User: A phenylalanine sits in a loop at the binding site of this target, a ParB/Sulfiredoxin domain-containing protein from Erysipelotrichales.

Target: MKIEAAALSEIQFKECAYPKTLKDSLKRIGLNFPIHVRKLRDGYQCVDGAKRLSAIQQILKEDPAFHKFQSIRILVVETARTAPPYHLHNHH

Starting nanobody: QLQLVESGGGLVQAGGSLRLSCTASGSPKAMGWFRQGPGKEREFVAYIVISSGSTYYADSVKGRFTISRDNAKNTLYLQMNSLKSEDTAVYYCAAQFIEDPDTDVWGKGTRVTVSS

Structure prediction before any mutation:
């Protein structure tokens, strides 16, 4: 397993509510610890970090060229249990 | 209050070794080492997931640095071998407790200087 970089569009996650302070903090200081993901055939599925990804999605909606999140630090993890995959409705 | 206390920095010759320590209170999900060289942005060095013990390294330090944790002592270590001048930096211990960057806890840093 290794730390990699991915575009937000390559990461499947379930959109969820997040505090405004999380979004403000991400804009100010960026992402320190990586988002945990499972490798898919085409892209990744979020295992841990859905609130951070939801906030990043809004940041990029407001400013598509926001430099801190043109790529997102991810960690591909192995899981002993397969979680149900998130649906892709955040892409629709 | 959660606190991170780093130690073990210093001056070392290239090719030498140094071991950093970081003592934490509390129960983080993950801990890691970051570094900031002169005139550079802070960069990732090594990271450990507490529950699984899984470890991860930046490519620049793979094979030379080893991150480990003594759960009984709540202490994070970074063993640095085959040090290069490029490893000169302030090294920061950091801990993640929840999914919120503002709650990530950072030490004050310990300076490592590698002389040629």
């Amino acid at each position: 397993m290794k730390i990699e970089a991915a575009a937000l569009s390559e990461i499947q996650f379930k959109e969820c509510a997040y505090p405004k302070t999380l979004k403000d903090s991400l804009k100010r200081i960026g992402l320190n610890f990586p988002i945990h993901v499972r490798k898919l055939r085409d892209g990744y599925q979020c295992v841990d970090g859905a609130k951070r990804l939801s906030a990043i999605q809004q940041i990029l909606k407001e400013d598509p060229a926001f430099h801190k999140f043109q790529s997102i630090r991810i960690l591909v993890v192995e899981t002993a249990r397969t979680a149900p995959p998130y649906h892709l409705h955040n892409h629709h | 209050q959660l606190q991170l206390v780093e130690s073990g920095g210093g001056l070392v010759q290239a090719g030498g070794s140094l071991r950093l320590s970081c003592t934490a209170s509390g129960s983080p999900k993950a801990m890691g080492w970051f570094r900031q060289g002169p005139g550079k942005e802070r960069e990732f060095v090594a990271y450990i997931v507490i529950s699984s013990g899984s470890t991860y390294y930046a490519d620049s330090v793979k094979g030379r640095f080893t991150i480990s944790r003594d759960n009984a002592k709540n202490t994070l270590y970074l063993q640095m071998n085959s040090l290069k001048s490029e490893d000169t930096a302030v090294y920061y211990c950091a801990a993640q407790f929840i999914e919120d960057p503002d709650t990530d806890v950072w030490g004050k840093g310990t300076r490592v200087t590698v002389s040629s």

How do they meet?

Model: That residue, Phe33, touches the binder's Ala30, Tyr47, Ala94, Gln96 and Asp104. The binder's Lys29, Glu99 and Asp102 form salt bridges with target Asp48, Arg52 and Arg28, respectively. Numbering is sequential along each chain, not an antibody scheme. Every structure and binding outcome here is computed rather than measured.

User: Call the best design so far the incumbent. True or false: the binder edit Y56I strengthens predicted binding.

Model: False; predicted binding is essentially unchanged, and the start remains the incumbent. Isoleucine lies against target Met1, Ile3 and Leu75 just as tyrosine does, so this greasy patch seems not to require a ring.

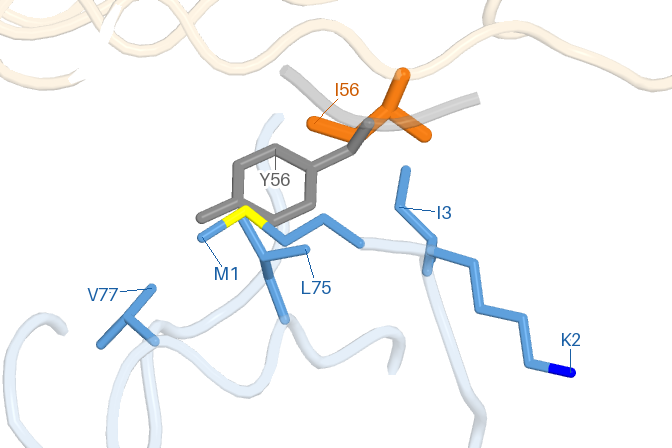
Y56I beside target Met1, Ile3 and Leu75, with the old side chain gray, the new one orange and target residues blue. Dashes in these pictures mark polar contacts in a single prediction; a bond that most other predictions lack is treated as absent in the text.

User: Is P101G harmful or helpful to the complex?

Model: Neither; it is predicted to be neutral and is not kept. Proline rests on target Leu26, whereas glycine only grazes Pro19, Leu22 and Lys51. Binder Tyr47 also leaves target Leu75, but binder Asp100 gains hydrogen bonds to the target backbone at Ala50 and Lys51, perhaps compensating.

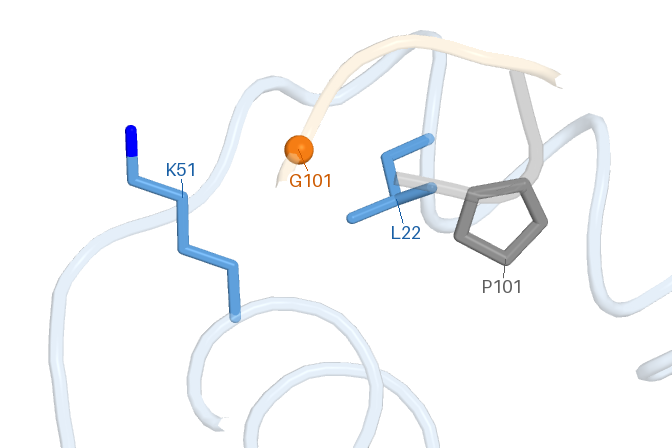
P101G near target Leu22 and Lys51, with the old binder laid onto the new pose.

User: Do Y47F, Y56F and A95I together undermine what the incumbent does well?

Model: No, the mutant is predicted to keep pace, without replacing it. Lacking a hydroxyl, Phe47 loses the hydrogen bond to target His36 and trades Leu75 for Ile3. Phe56 keeps the same partners, and position 95 still hardly reaches target Phe33. The pose shifts, and binder Glu41 gains a salt bridge to target Lys68.

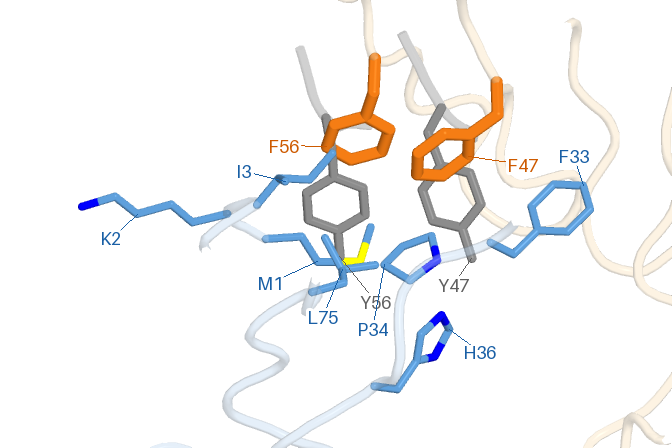
Y47F and Y56F among target Met1, Ile3, Phe33, His36 and Leu75.

User: Estimate whether D102G improves, impairs or maintains binding.

Model: It likely impairs binding, so the incumbent stays. Asp102 touches target Ser25 and pairs with Arg28, while glycine has no side chain to offer. Losing that charge may be the cause, though the mutant cannot be placed reliably on the target.

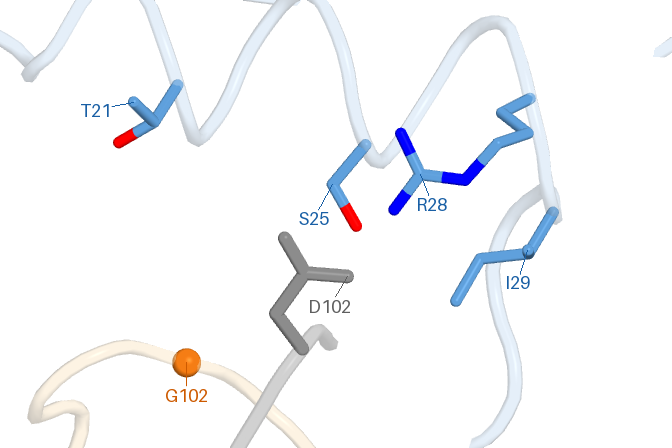
D102G laid onto the earlier pose, near target Ser25 and Arg28.

User: Are V49Q, Q96A and D102W likely to make the binder stickier?

Model: No, it is predicted to be less sticky, and the edits are dropped. In the incumbent, Val49 skims target His36, Gln96 meets target Phe33, and Asp102 supplies a salt bridge that tryptophan cannot. With no dependable model of the new complex, no single edit takes the blame.

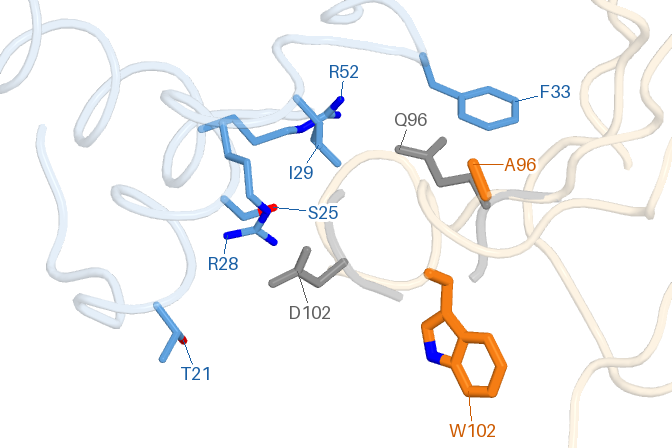
D102W and Q96A laid onto the earlier pose, near target Arg28, Phe33 and Arg52.

User: Is the A94Y mutant's predicted binding weaker than the incumbent's, or stronger?

Model: It is predicted to be far weaker, so alanine stays. Ala94 sits directly against target Phe33, probably leaving no room for a tyrosine ring. The mutant's own placement is uncertain.

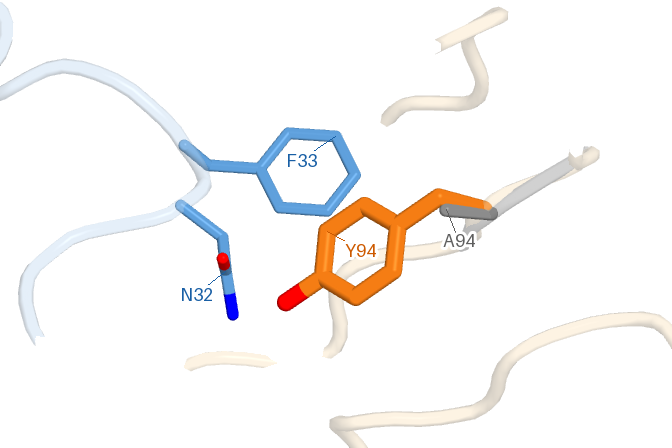
A94Y laid onto the earlier pose, beside target Asn32 and Phe33.

User: True or false: Q96L, P101S and D104E together strengthen predicted binding.

Model: True, predicted binding improves greatly, and this becomes the incumbent. In a shifted pose, Leu96 meets target Phe33 with a nonpolar side chain in place of an amide, and position 101 moves from target Leu26 to Pro19. Where Asp104 only touches Phe33, the longer Glu104 also hydrogen-bonds to target Asn32 and the backbone of both residues. That reach plausibly helps, but the edits share the credit.

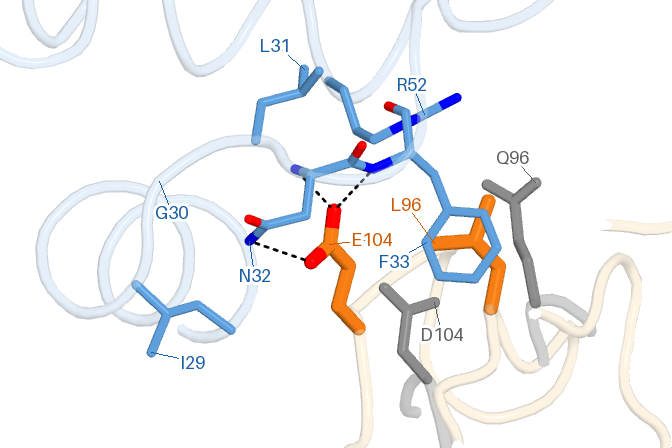
D104E and Q96L with target Asn32, Phe33 and Arg52.

User: Is Y47F alone harmful or helpful here?

Model: Neither; the prediction is roughly neutral, and tyrosine stays. Both rings cover target Phe33 and Pro34. Phenylalanine gives up the hydrogen bond to target His36 and picks up Ile3, suggesting that the ring matters more than the hydroxyl.

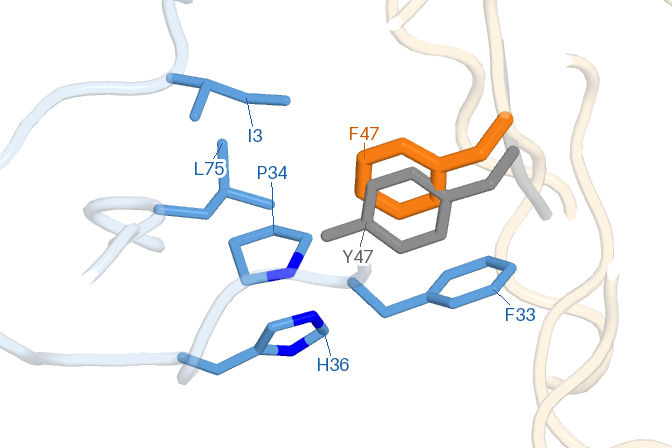
Y47F beside target Ile3, Phe33, Pro34 and His36.

User: Do A30E, S101G and T103I undermine the incumbent's strengths?

Model: No, they are predicted to build on them, and all three carry forward. Glu30 keeps alanine's contact with target Phe33 and adds a hydrogen bond to His36, despite approaching the like-charged Asp48. Gly101 touches target Pro19 more lightly than serine, while Ile103 settles on target Ser25, which threonine only brushes. Binder Asp102 gains a salt bridge to target Arg52. Which edit matters most is unresolved.

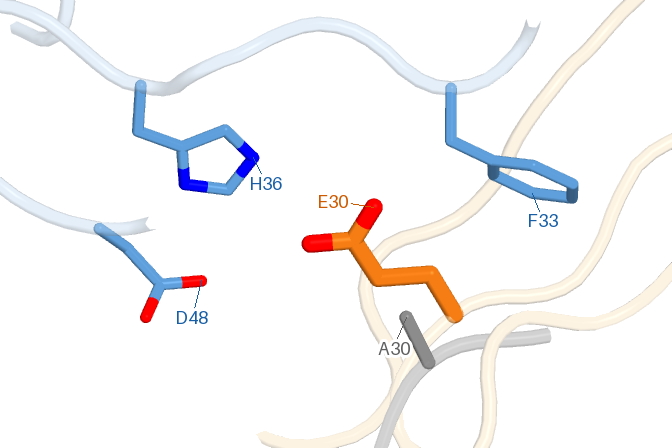
A30E with target Phe33, His36 and Asp48.

User: Estimate whether L96V improves, impairs or maintains binding.

Model: It likely maintains binding, leaving the incumbent in place. The shorter valine still reaches target Phe33 but loses Arg52, and binder Asp102 loses its salt bridge to that arginine. Those Arg52 contacts appear dispensable here.

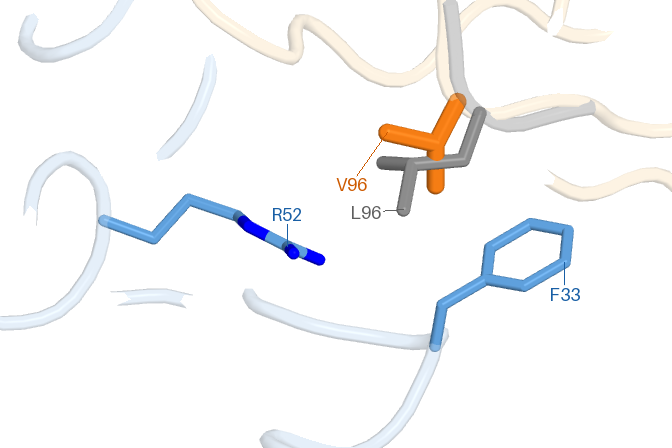
L96V near target Phe33 and Arg52.

User: Are Y47F, V49Y and A94D likely to make the binder stickier?

Model: No, it is predicted to be far less sticky, and none is kept. Phe47 exchanges the bond to target His36 for contact with Leu75, while Tyr49 leans on His36 more than valine does. Asp94 puts a charge against target Phe33 in place of a methyl group. Binder Glu104 loses its bond to the Phe33 backbone, and binder Trp106 moves from target Asn32 to Ile29. Burying a charge is costly, making A94D the main suspect, though it is not isolated.

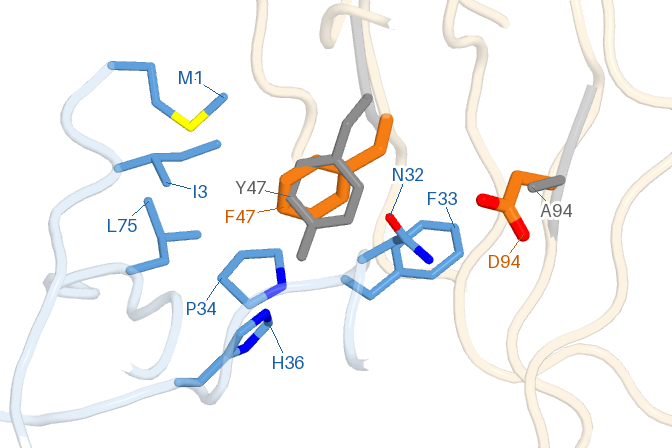
Y47F and A94D among target Asn32, Phe33, Pro34, His36 and Leu75.

User: Is the G101P mutant's predicted binding weaker than the incumbent's, or stronger?

Model: It is predicted to be stronger, so the starting proline returns in a new incumbent. Neither residue makes much contact itself. However, binder Asp102 now nestles against target Leu22 and Lys51, away from Asp48's negative charge, and binder Tyr47 gains target Ile3. Binder Leu96 and Ile103 let go of target Arg52 and Ser25, respectively. Proline's rigidity may position the loop, a benefit that seems to depend on context, since glycine ties with it in the starting design.

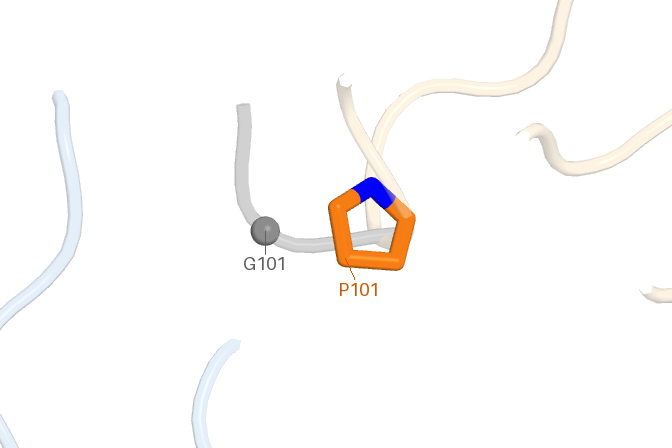
G101P with the old binder laid onto the new pose and no target residue close enough to draw.

User: True or false: V49I, P101G and I103R together strengthen predicted binding.

Model: False; predicted binding weakens, and the incumbent holds. Ile49 touches target His36 as valine does. Position 103 moves from target Leu22 to Ser25, bringing a positive charge near Arg28. Gly101 makes little contact, and binder Asp102 slips off target Leu22 and Lys51. Both repulsion and a looser loop could contribute.

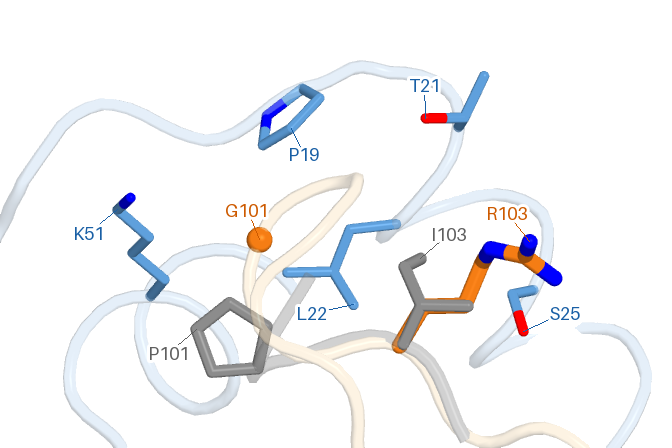
I103R and P101G near target Pro19, Leu22, Ser25 and Lys51.

User: Is combining Y56M, D102P and E104A harmful or helpful?

Model: Very harmful, by prediction, so it is set aside. The incumbent's Tyr56 covers target Met1 and Leu75, its Asp102 pairs with target Arg52, and its Glu104 bonds to target Asn32 and Phe33. Proline and alanine cannot reproduce those polar contacts, which may explain the drop, but the mutant has no trustworthy pose.

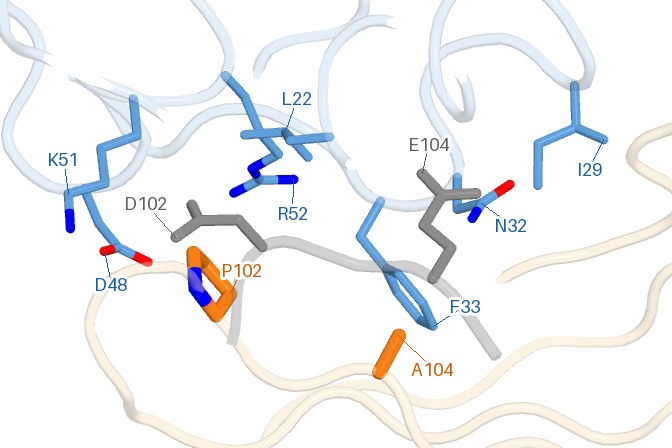
E104A and D102P with target Leu22, Asn32, Phe33, Lys51 and Arg52.

User: Does V49I alone undermine what the incumbent does well?

Model: No, it is expected to keep pace, though valine stays. Either side chain rests on target His36, and binder Tyr47 loses target Ile3 at no evident cost. This points to P101G or I103R as the trouble in the earlier mutant containing V49I.

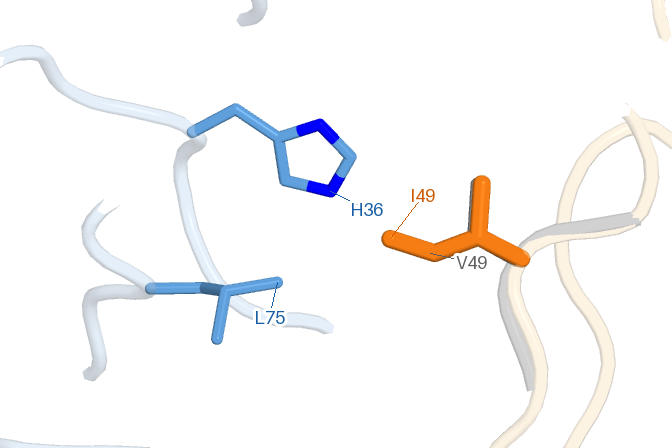
V49I beside target His36 and Leu75.

User: Estimate whether V49T, P101G and I103A improve, impair or maintain binding.

Model: They likely impair it and are not kept. Thr49 retains only a glancing contact with target His36, while Ala103 still meets target Leu22. With Gly101, binder Asp102 again loses target Leu22 and Lys51, consistent with proline organizing this loop, although the other edits may contribute.

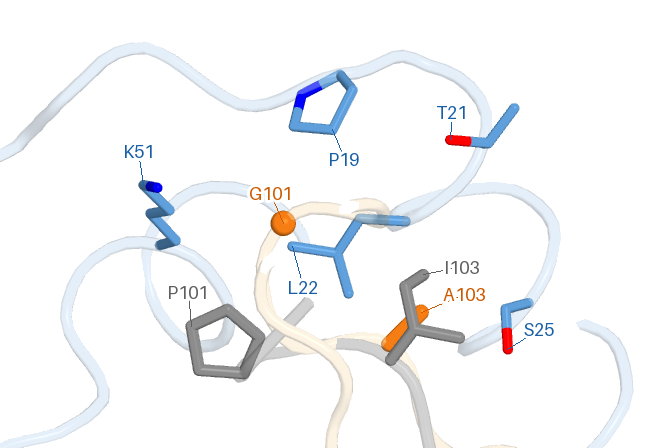
I103A and P101G near target Pro19, Leu22, Ser25 and Lys51.

User: Which design ranks best overall?

Model: The G101P incumbent, predicted to bind far better than the start. Its net edits are A30E, Q96L, T103I and D104E.

Final sequence: QLQLVESGGGLVQAGGSLRLSCTASGSPKEMGWFRQGPGKEREFVAYIVISSGSTYYADSVKGRFTISRDNAKNTLYLQMNSLKSEDTAVYYCAALFIEDPDIEVWGKGTRVTVSS

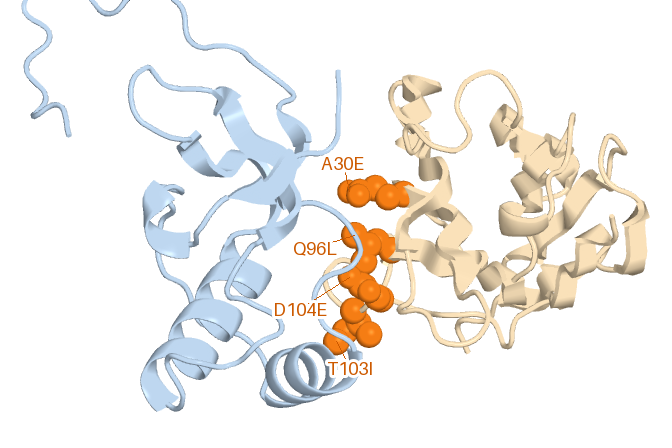
The final complex, with the target pale blue, the binder pale orange and side chains that differ from the start as orange spheres.

User: What does this target want from a binder?

Model: The predictions favor surrounding target Phe33 with a small Ala94, an aromatic ring at binder position 47, and leucine or valine at 96. They also favor designs with Glu104 bonding to the target's Asn32 and Phe33, Asp102 facing its Lys51 and Arg52, and Ile103 against its Leu22, with Pro101 apparently steadying that arrangement. Binder Lys29 pairs with target Asp48 but is never varied, while positions 49 and 56 tolerate hydrophobic swaps. The predictions argue against bulk at 94 and removing the acid at 102. Less certainly, because those edits come in groups, they disfavor a charge at 94, arginine at 103 and alanine at 104.